The target was a KTSC domain-containing protein from Bacteroidota, possibly just one domain of it, and the binder was an antibody Fv.

Target sequence: MQRIPLSSSRLASAGYDPATKTMEVEMHEGVIQYFDVPEEEFRKFLNAPSQGKHFYYYIEHNYECRKLEMA

Starting Fv: VH: QVQLVESGPALVKPTQTLTLTCSFSGFSLDNVLIKLSWIRQPPGKALEWLALINYNDRKLYSSSLKTRLTISKDTSKSQVVLTMTNMDPVDTATYYCARLTLDEEHMVGKTDLWGRGTLVTVSS VL: QPVLTQPPSASGTPGQRVTISCSGSSSNIGFTDVSWYQQVPGTAPKLLIYGNNIRASGVPDRFSGSKSATSASLAISGLQSEDEADYYCAASDLSTSPQLVFGGGTKLTVL

Predicted structure:
């Protein structure tokens, strides 16, 4: 999944696959996938005044997710 | 006054369905910062998280128990309801309703309010 | 089995400093924030520490938390008889789906 860089201090990059409805977020500690994320939610996140705050309030604790293991 | 009160106590027989109600006051579940969860503790054992419900009605469940659990809310009654099917004696525990608050200052969640707990006994 | 590992017991005398360890993995303590709860027998748990090291409101400053790699520690300085309780660590685990996981608990005895 291709990710775009973010200006957030907490979030390095994020991407979205509309075919699988999967959002992917890169943090310092690793990469996490969020499942069943509506495309509109990802667009709201990208356009938010603070992407880090939007993620914290609306995504981080609200969707099924999995931390990707390092290969 | 900010508080959580679990229904019960309850005595159920094996295979029956448990229904627990958490009545809350002093805050709203329409608040993006507030979530409610259920956590249980068998006698003499560790705490075990069961379920959580969000402001937008999205839900998270314990992986091992998710086929037996349903969490719902009724904001008009200020209540959250947990249903657990096919009860077994190993499910005997104190069941807690707990509030998770998203702290804005530190950007970290905290489970900062607990009900008194309610004893559920599963016995034939 | 609890996902997080704590010693089953700890002890100290009044005035001493005690630490309680909590061991996890890269999918929980290594990635998410640790919280600590105190439970006096017969009562509901009470939040002591969240965000690894932030004291909850009303918690004395003799309680402190820390985290390094996949492990966390609760320290109690100036130990008092009222600190005799069970202590639980907790963190979110993201290995398969979001799960709030607890340690097995540590029974602290004040001698």

The site combined a helical face bearing K53, Y56, Y57 and Y58, a loop from E60 to E64, the strand from C65 to K67, and a neighbouring patch around E29, G30 and I32. Binder residues carry the prefix H: or L: for the heavy or light chain, numbered sequentially along each, and target residues have no prefix. Every structure and binding effect described here was computed, and none was measured. Each candidate was built on and compared with the template, the best design up to that point.

## Candidate 1

Replacing M with L at position H:107 gave a poorer predicted binder. The methionine, in CDR-H3, had rested against K53 and Y56. Its flexible chain may have fitted there more easily than branched leucine, but the candidate had no reliable pose in which to check this.

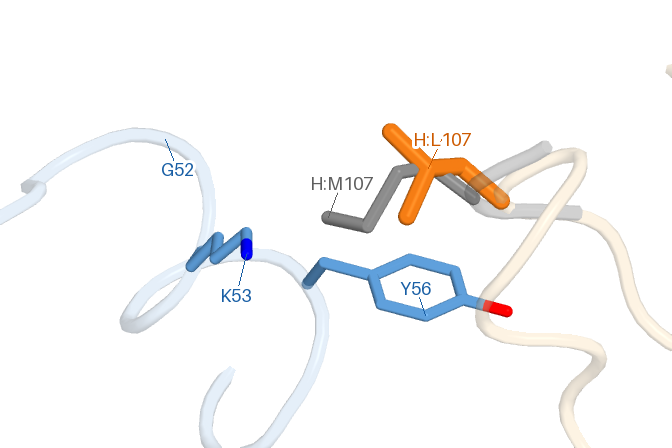
M to L at H:107 beside target K53 and Y56, with the old side chain gray, the new one orange and target residues blue. Here and below, any dashes link polar atoms that lie close in one sampled model; the text counts only contacts that most of the models share.

## Candidate 2

V to R at position H:32, L to I at H:33, Y to T at H:55 and F to R at L:31 were together predicted to diminish binding sharply. H:V32 and H:L33 had covered Y58 and Y57, H:Y55 had grazed Y58 and N62, and L:F31 had lain across E29, G30, I32 and K67. Putting charges into hydrophobic contacts may have been costly, though the binding mode became uncertain and no single replacement could be blamed.

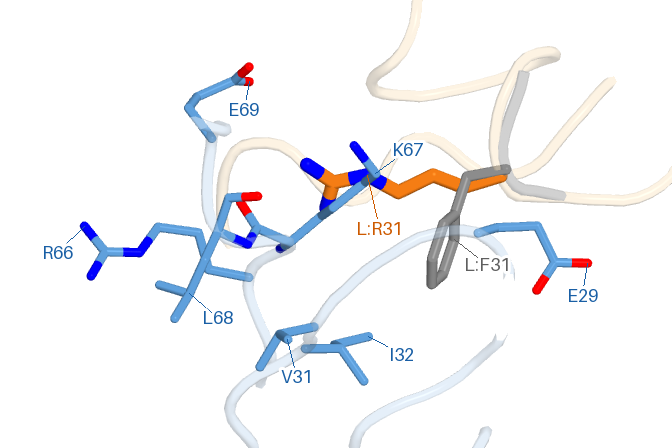
F to R at L:31, laid onto the template's pose, near target E29, I32 and K67.

## Candidate 3

With K to R at position H:35, the modelled interface improved. The lysine, in CDR-H1, had leaned on H61 and hydrogen-bonded to N62, and arginine kept only the hydrogen bond. Its broad guanidinium group may have offered better geometry, but the contacts alone did not explain the gain. This became the template.

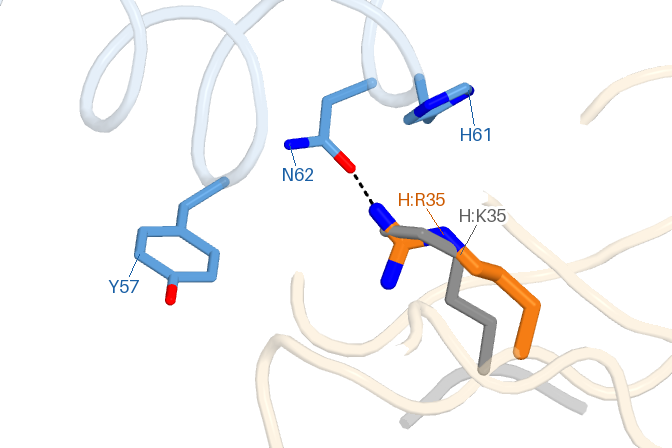
K to R at H:35, with target Y57, H61 and N62.

## Candidate 4

M to L at position H:107, now alongside H:R35, again scored below the template. Leucine stayed against Y56 but lost methionine's contact with K53, suggesting that the shorter side chain could not span both in this setting.

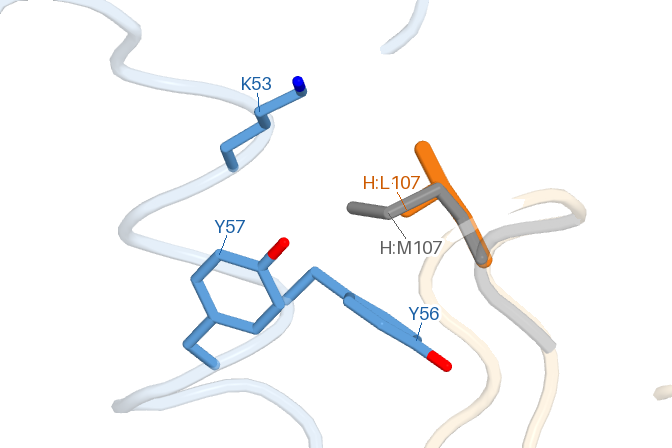
M to L at H:107, with target K53, Y56 and Y57.

## Candidate 5

Combining N to D at position H:54, M to E at H:107, F to H at L:31 and T to L at L:96 gave a far poorer predicted binder. H:N54 had hydrogen-bonded to N62, H:M107 and L:F31 had supplied nonpolar packing, and L:T96 had only brushed C65 and R66. Making both packing residues more polar was a plausible cause, but the candidate could not be placed dependably on the target.

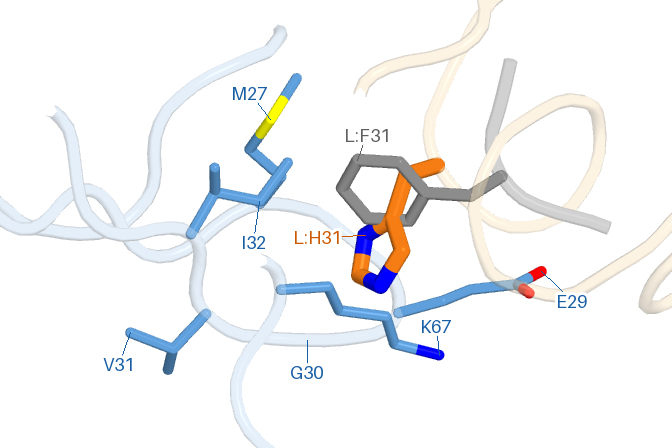
F to H at L:31, with target E29, G30, I32 and K67.

## Candidate 6

D to T at position H:103 was expected to yield a weaker binder. Both residues hydrogen-bonded to Y56 through their backbone, so the contacts left the loss unexplained. Aspartate may have helped to hold the shape of CDR-H3.

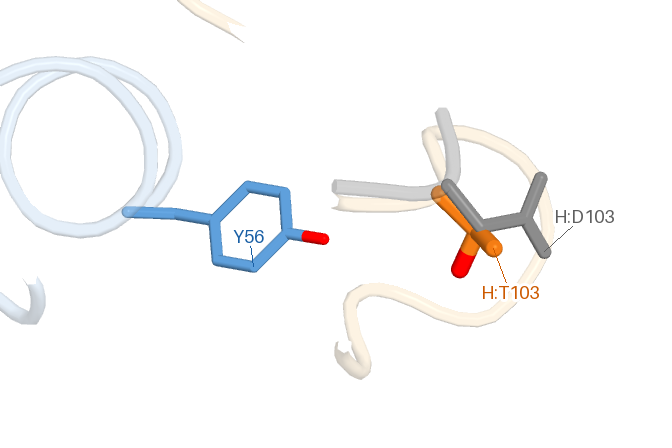
D to T at H:103 beside target Y56.

## Candidate 7

The modelled interface deteriorated with V to F at position H:108. The backbone hydrogen bond to Y56 survived, and the ring found no new packing on the target. The extra bulk may simply have been awkward for the loop to accommodate.

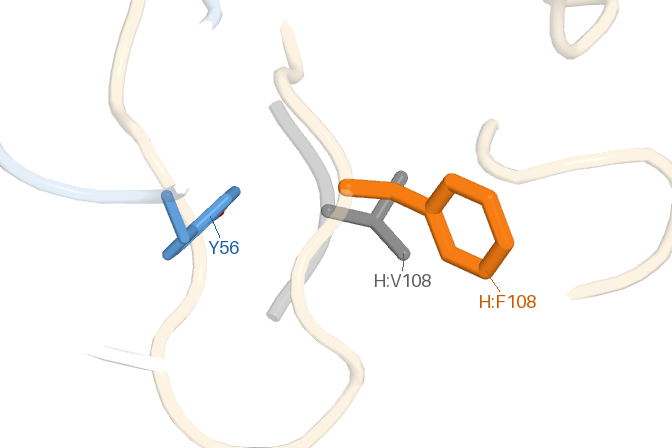
V to F at H:108 beside target Y56.

## Candidate 8

E to L at position H:104, S to G at L:26, F to P at L:31 and S to Y at L:97 together scored far below the template, leaving no trustworthy pose. H:E104 had packed against and hydrogen-bonded to Y57, L:S26 had bonded to K67 through its backbone, and L:S97 had skimmed E64 and C65. Leucine could not make glutamate's hydrogen bond, while glycine and proline may have reshaped CDR-L1 as it lost the L:F31 ring. These effects could not be separated.

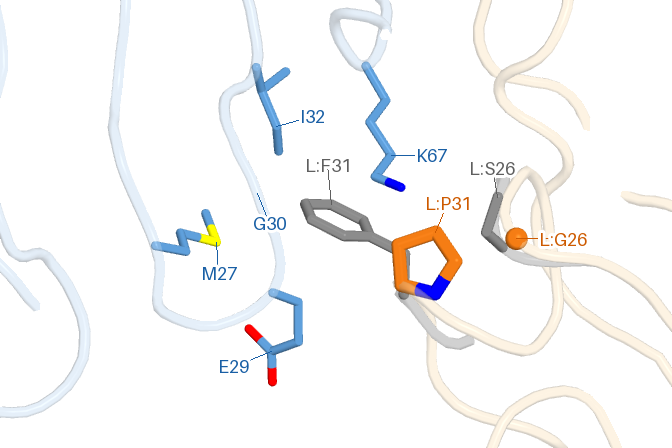
F to P at L:31 and S to G at L:26, laid onto the template's pose, near target E29, I32 and K67.

## Candidate 9

P to D at position L:98 was predicted to boost binding greatly. The proline, in CDR-L3, had sat against E64 and C65, whereas aspartate made no lasting contact with the target. The gains appeared on the heavy chain: H:R35 formed a hydrogen bond to the Y57 backbone, and H:L60 extended its packing to N62 and Y63. Removing the rigid proline probably let the Fv settle differently against the site. This candidate became the template.

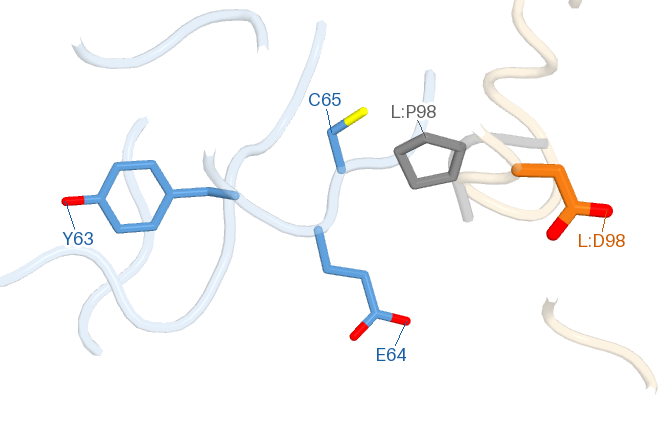
P to D at L:98, with target Y63, E64 and C65.

## Candidate 10

N to Y at position H:54 made a much poorer predicted binder. The asparagine, in CDR-H2, had hydrogen-bonded to N62, and with tyrosine the complex had no convincing arrangement. A large ring probably could not fit where a compact amide had met the target loop.

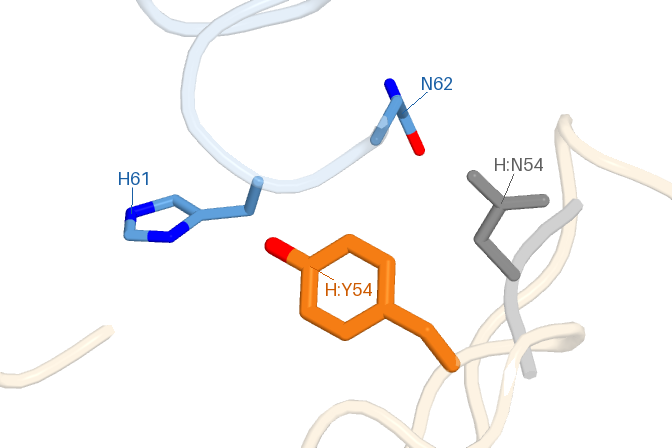
N to Y at H:54, with target H61 and N62.

## Candidate 11

The modelled interface deteriorated severely with V to Q at position H:32, R to Y at H:58, L to Y at L:94 and S to L at L:97. H:V32 had touched Y57 and Y58, and H:R58 had lain along N62 and Y63. L:L94 had packed on I32 and K67 and paired backbone to backbone with K67, while L:S97 had met E64 and hydrogen-bonded to the C65 backbone. Larger side chains may have crowded this strand edge, but the pose was too uncertain to tell.

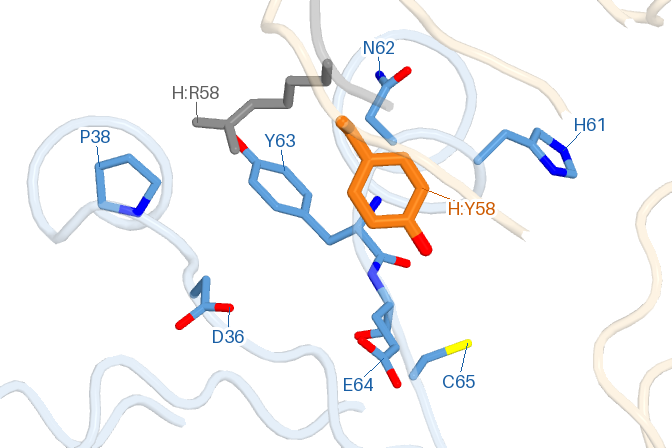
R to Y at H:58, with target N62, Y63 and E64.

## Candidate 12

Y to Q at position H:55, L to M at H:60, G to S at H:109 and S to F at L:26 were together expected to give a far weaker binder. Glutamine gave up the tyrosine's packing on Y58, and methionine kept Y63 and E64 but lost N62. L:F26 retained the backbone hydrogen bond to K67 but not the one from serine's hydroxyl. H:S109 only grazed Y56 and H61, and H:R35 lost its bond to the Y57 backbone. These scattered losses probably added up.

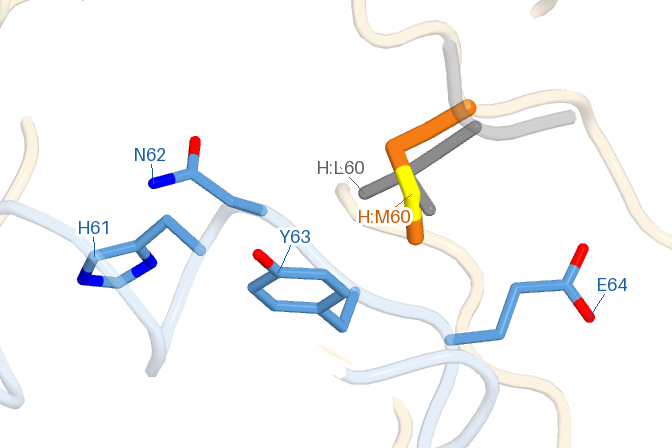
L to M at H:60, with target N62, Y63 and E64.

## Candidate 13

V to I at position H:32, L to F at H:100, M to L at H:107 and Q to R at L:99 together produced a better predicted binder. H:F100 reached H61, where leucine had made no persistent contact, and neighbouring H:L102 gained Y57. H:L107 this time touched both K53 and Y56, so its fit seemed to depend on its surroundings. H:I32 kept Y58 but not Y57, and L:R99 brushed E60, Y63 and C65 as well as H61. H:R58 lost its packing on N62, and L:F31 its packing on M27.

The new ring against H61 was an appealing explanation, though no replacement was isolated. All four passed into the new template.

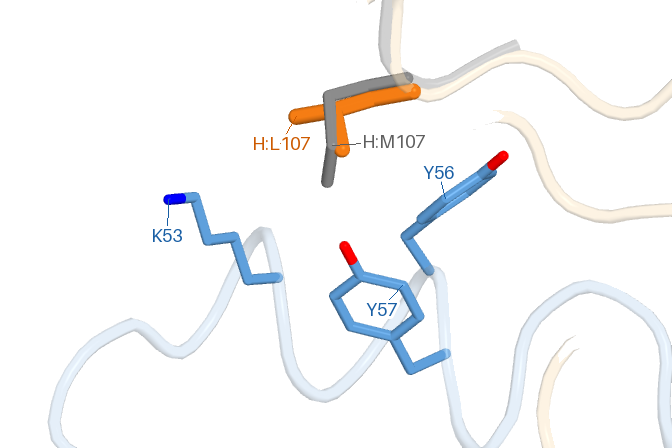
M to L at H:107 among target K53, Y56 and Y57.

## Candidate 14

I to T at position H:32 left predicted binding about the same, and the template was kept. The smaller, more polar threonine no longer held against Y58, suggesting that this packing contributed little.

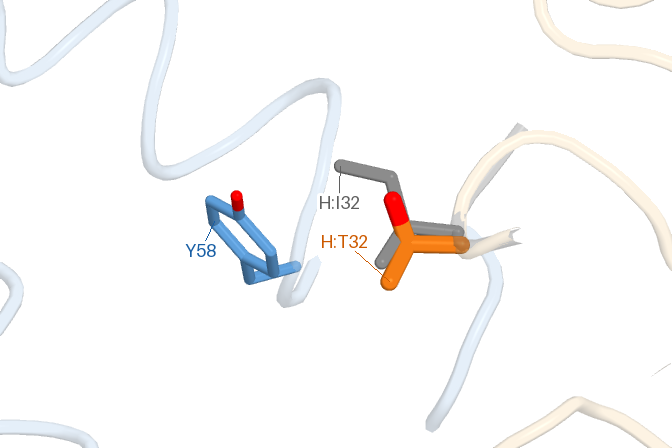
I to T at H:32 beside target Y58.

## Candidate 15

F to L at position H:100, L to P at H:102, V to G at H:108 and R to E at L:99 were jointly predicted to diminish binding greatly. H:L100 lost H61, and H:P102 kept Y56 but lost Y57 and H61. The backbone hydrogen bond at H:108 moved from Y56 to E60, and L:E99 no longer brushed the target. H:L60 lost N62 and Y63, and H:L107 lost K53.

New contacts, from H:I32 to Y57, from H:R35 to H61 and a salt bridge from H:E104 to K53, did not compensate. Proline and glycine may have distorted CDR-H3 just as its nonpolar surface shrank.

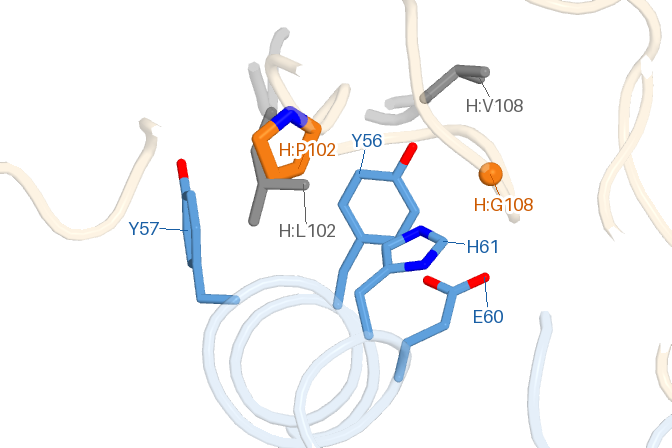
L to P at H:102 and V to G at H:108, with target Y56, Y57, E60 and H61.

## Candidate 16

With R to L at position H:35, the modelled interface was essentially as good as the template's, which was retained. Leucine only skimmed H61 and N62, giving up arginine's hydrogen bonds to N62 and the Y57 backbone, and H:L60 also lost N62. L:R99 gained a hydrogen bond to the E60 backbone, which may have offset this. Arginine had outscored lysine, yet it was dispensable here.

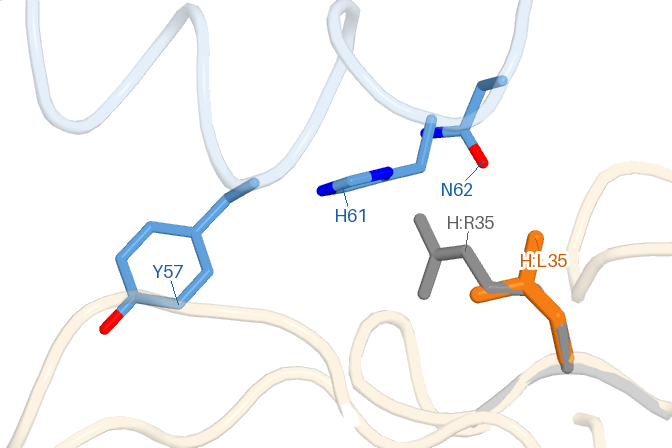
R to L at H:35, with target Y57, H61 and N62.

## Candidate 17

L to H at position H:60 scored about level with the template and was not carried forward. Leucine had packed across N62, Y63 and E64, while histidine kept Y63 and hydrogen-bonded to E64. H:I32 gained Y57 and the L:S95 backbone bonded to R66, but H:R35 lost its bond to the Y57 backbone. The exchanges apparently balanced.

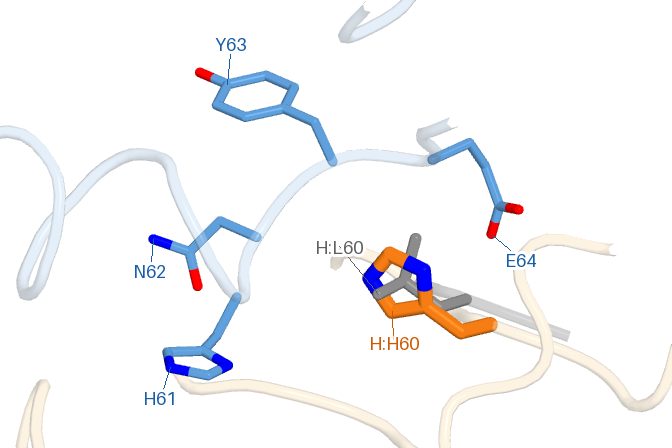
L to H at H:60, with target N62, Y63 and E64.

## What the target wanted

The best design was candidate 13, a far better predicted binder than the start, with a confidently modelled interface. It carried H:I32, H:R35, H:F100, H:L107, L:D98 and L:R99.

Final Fv: VH: QVQLVESGPALVKPTQTLTLTCSFSGFSLDNILIRLSWIRQPPGKALEWLALINYNDRKLYSSSLKTRLTISKDTSKSQVVLTMTNMDPVDTATYYCARFTLDEEHLVGKTDLWGRGTLVTVSS VL: QPVLTQPPSASGTPGQRVTISCSGSSSNIGFTDVSWYQQVPGTAPKLLIYGNNIRASGVPDRFSGSKSATSASLAISGLQSEDEADYYCAASDLSTSDRLVFGGGTKLTVL

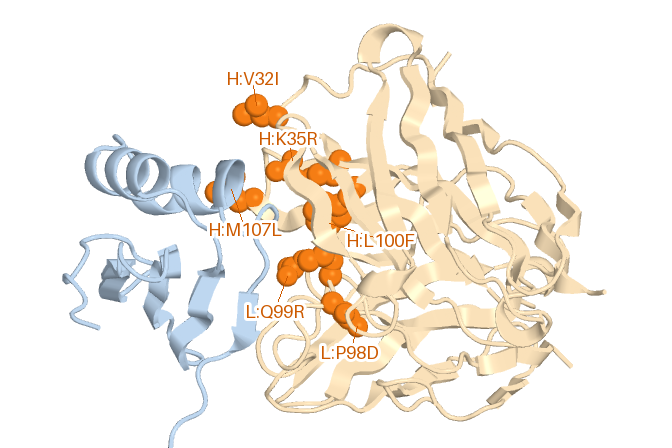
The whole final complex, with the target pale blue, the binder pale orange and side chains that differ from the start as orange spheres.

On the helical face and at H61, the predictions favored a largely hydrophobic CDR-H3. H:F100 met H61, H:L102 spanned Y56, Y57 and H61, and H:107 reached K53 and Y56 with methionine or, in the final setting, leucine. H:D103 and H:V108 bonded to Y56 through their backbones, yet were preferred over threonine and phenylalanine, respectively.

At the loop, they favored hydrogen-bonding side chains around N62, with compact H:N54 joined by H:Y55, H:R58 and H:R35. H:L60 covered N62 to E64, and framework H:K66 formed a salt bridge with E64. Along the strand, L:L94 paired with the K67 backbone, small polar L:S26 and L:S97 bonded to K67 and C65, and aromatic L:F31 covered the patch around I32, though none of these light-chain residues was tested alone. Aspartate in place of proline at L:98 brought the largest predicted gain without steadily touching the target.

The predictions tolerated threonine at H:32, leucine at H:35 and histidine at H:60. They argued against tyrosine at H:54 and phenylalanine at H:108 and, less specifically, against combinations that made packing residues polar or put proline and glycine into the contact loops.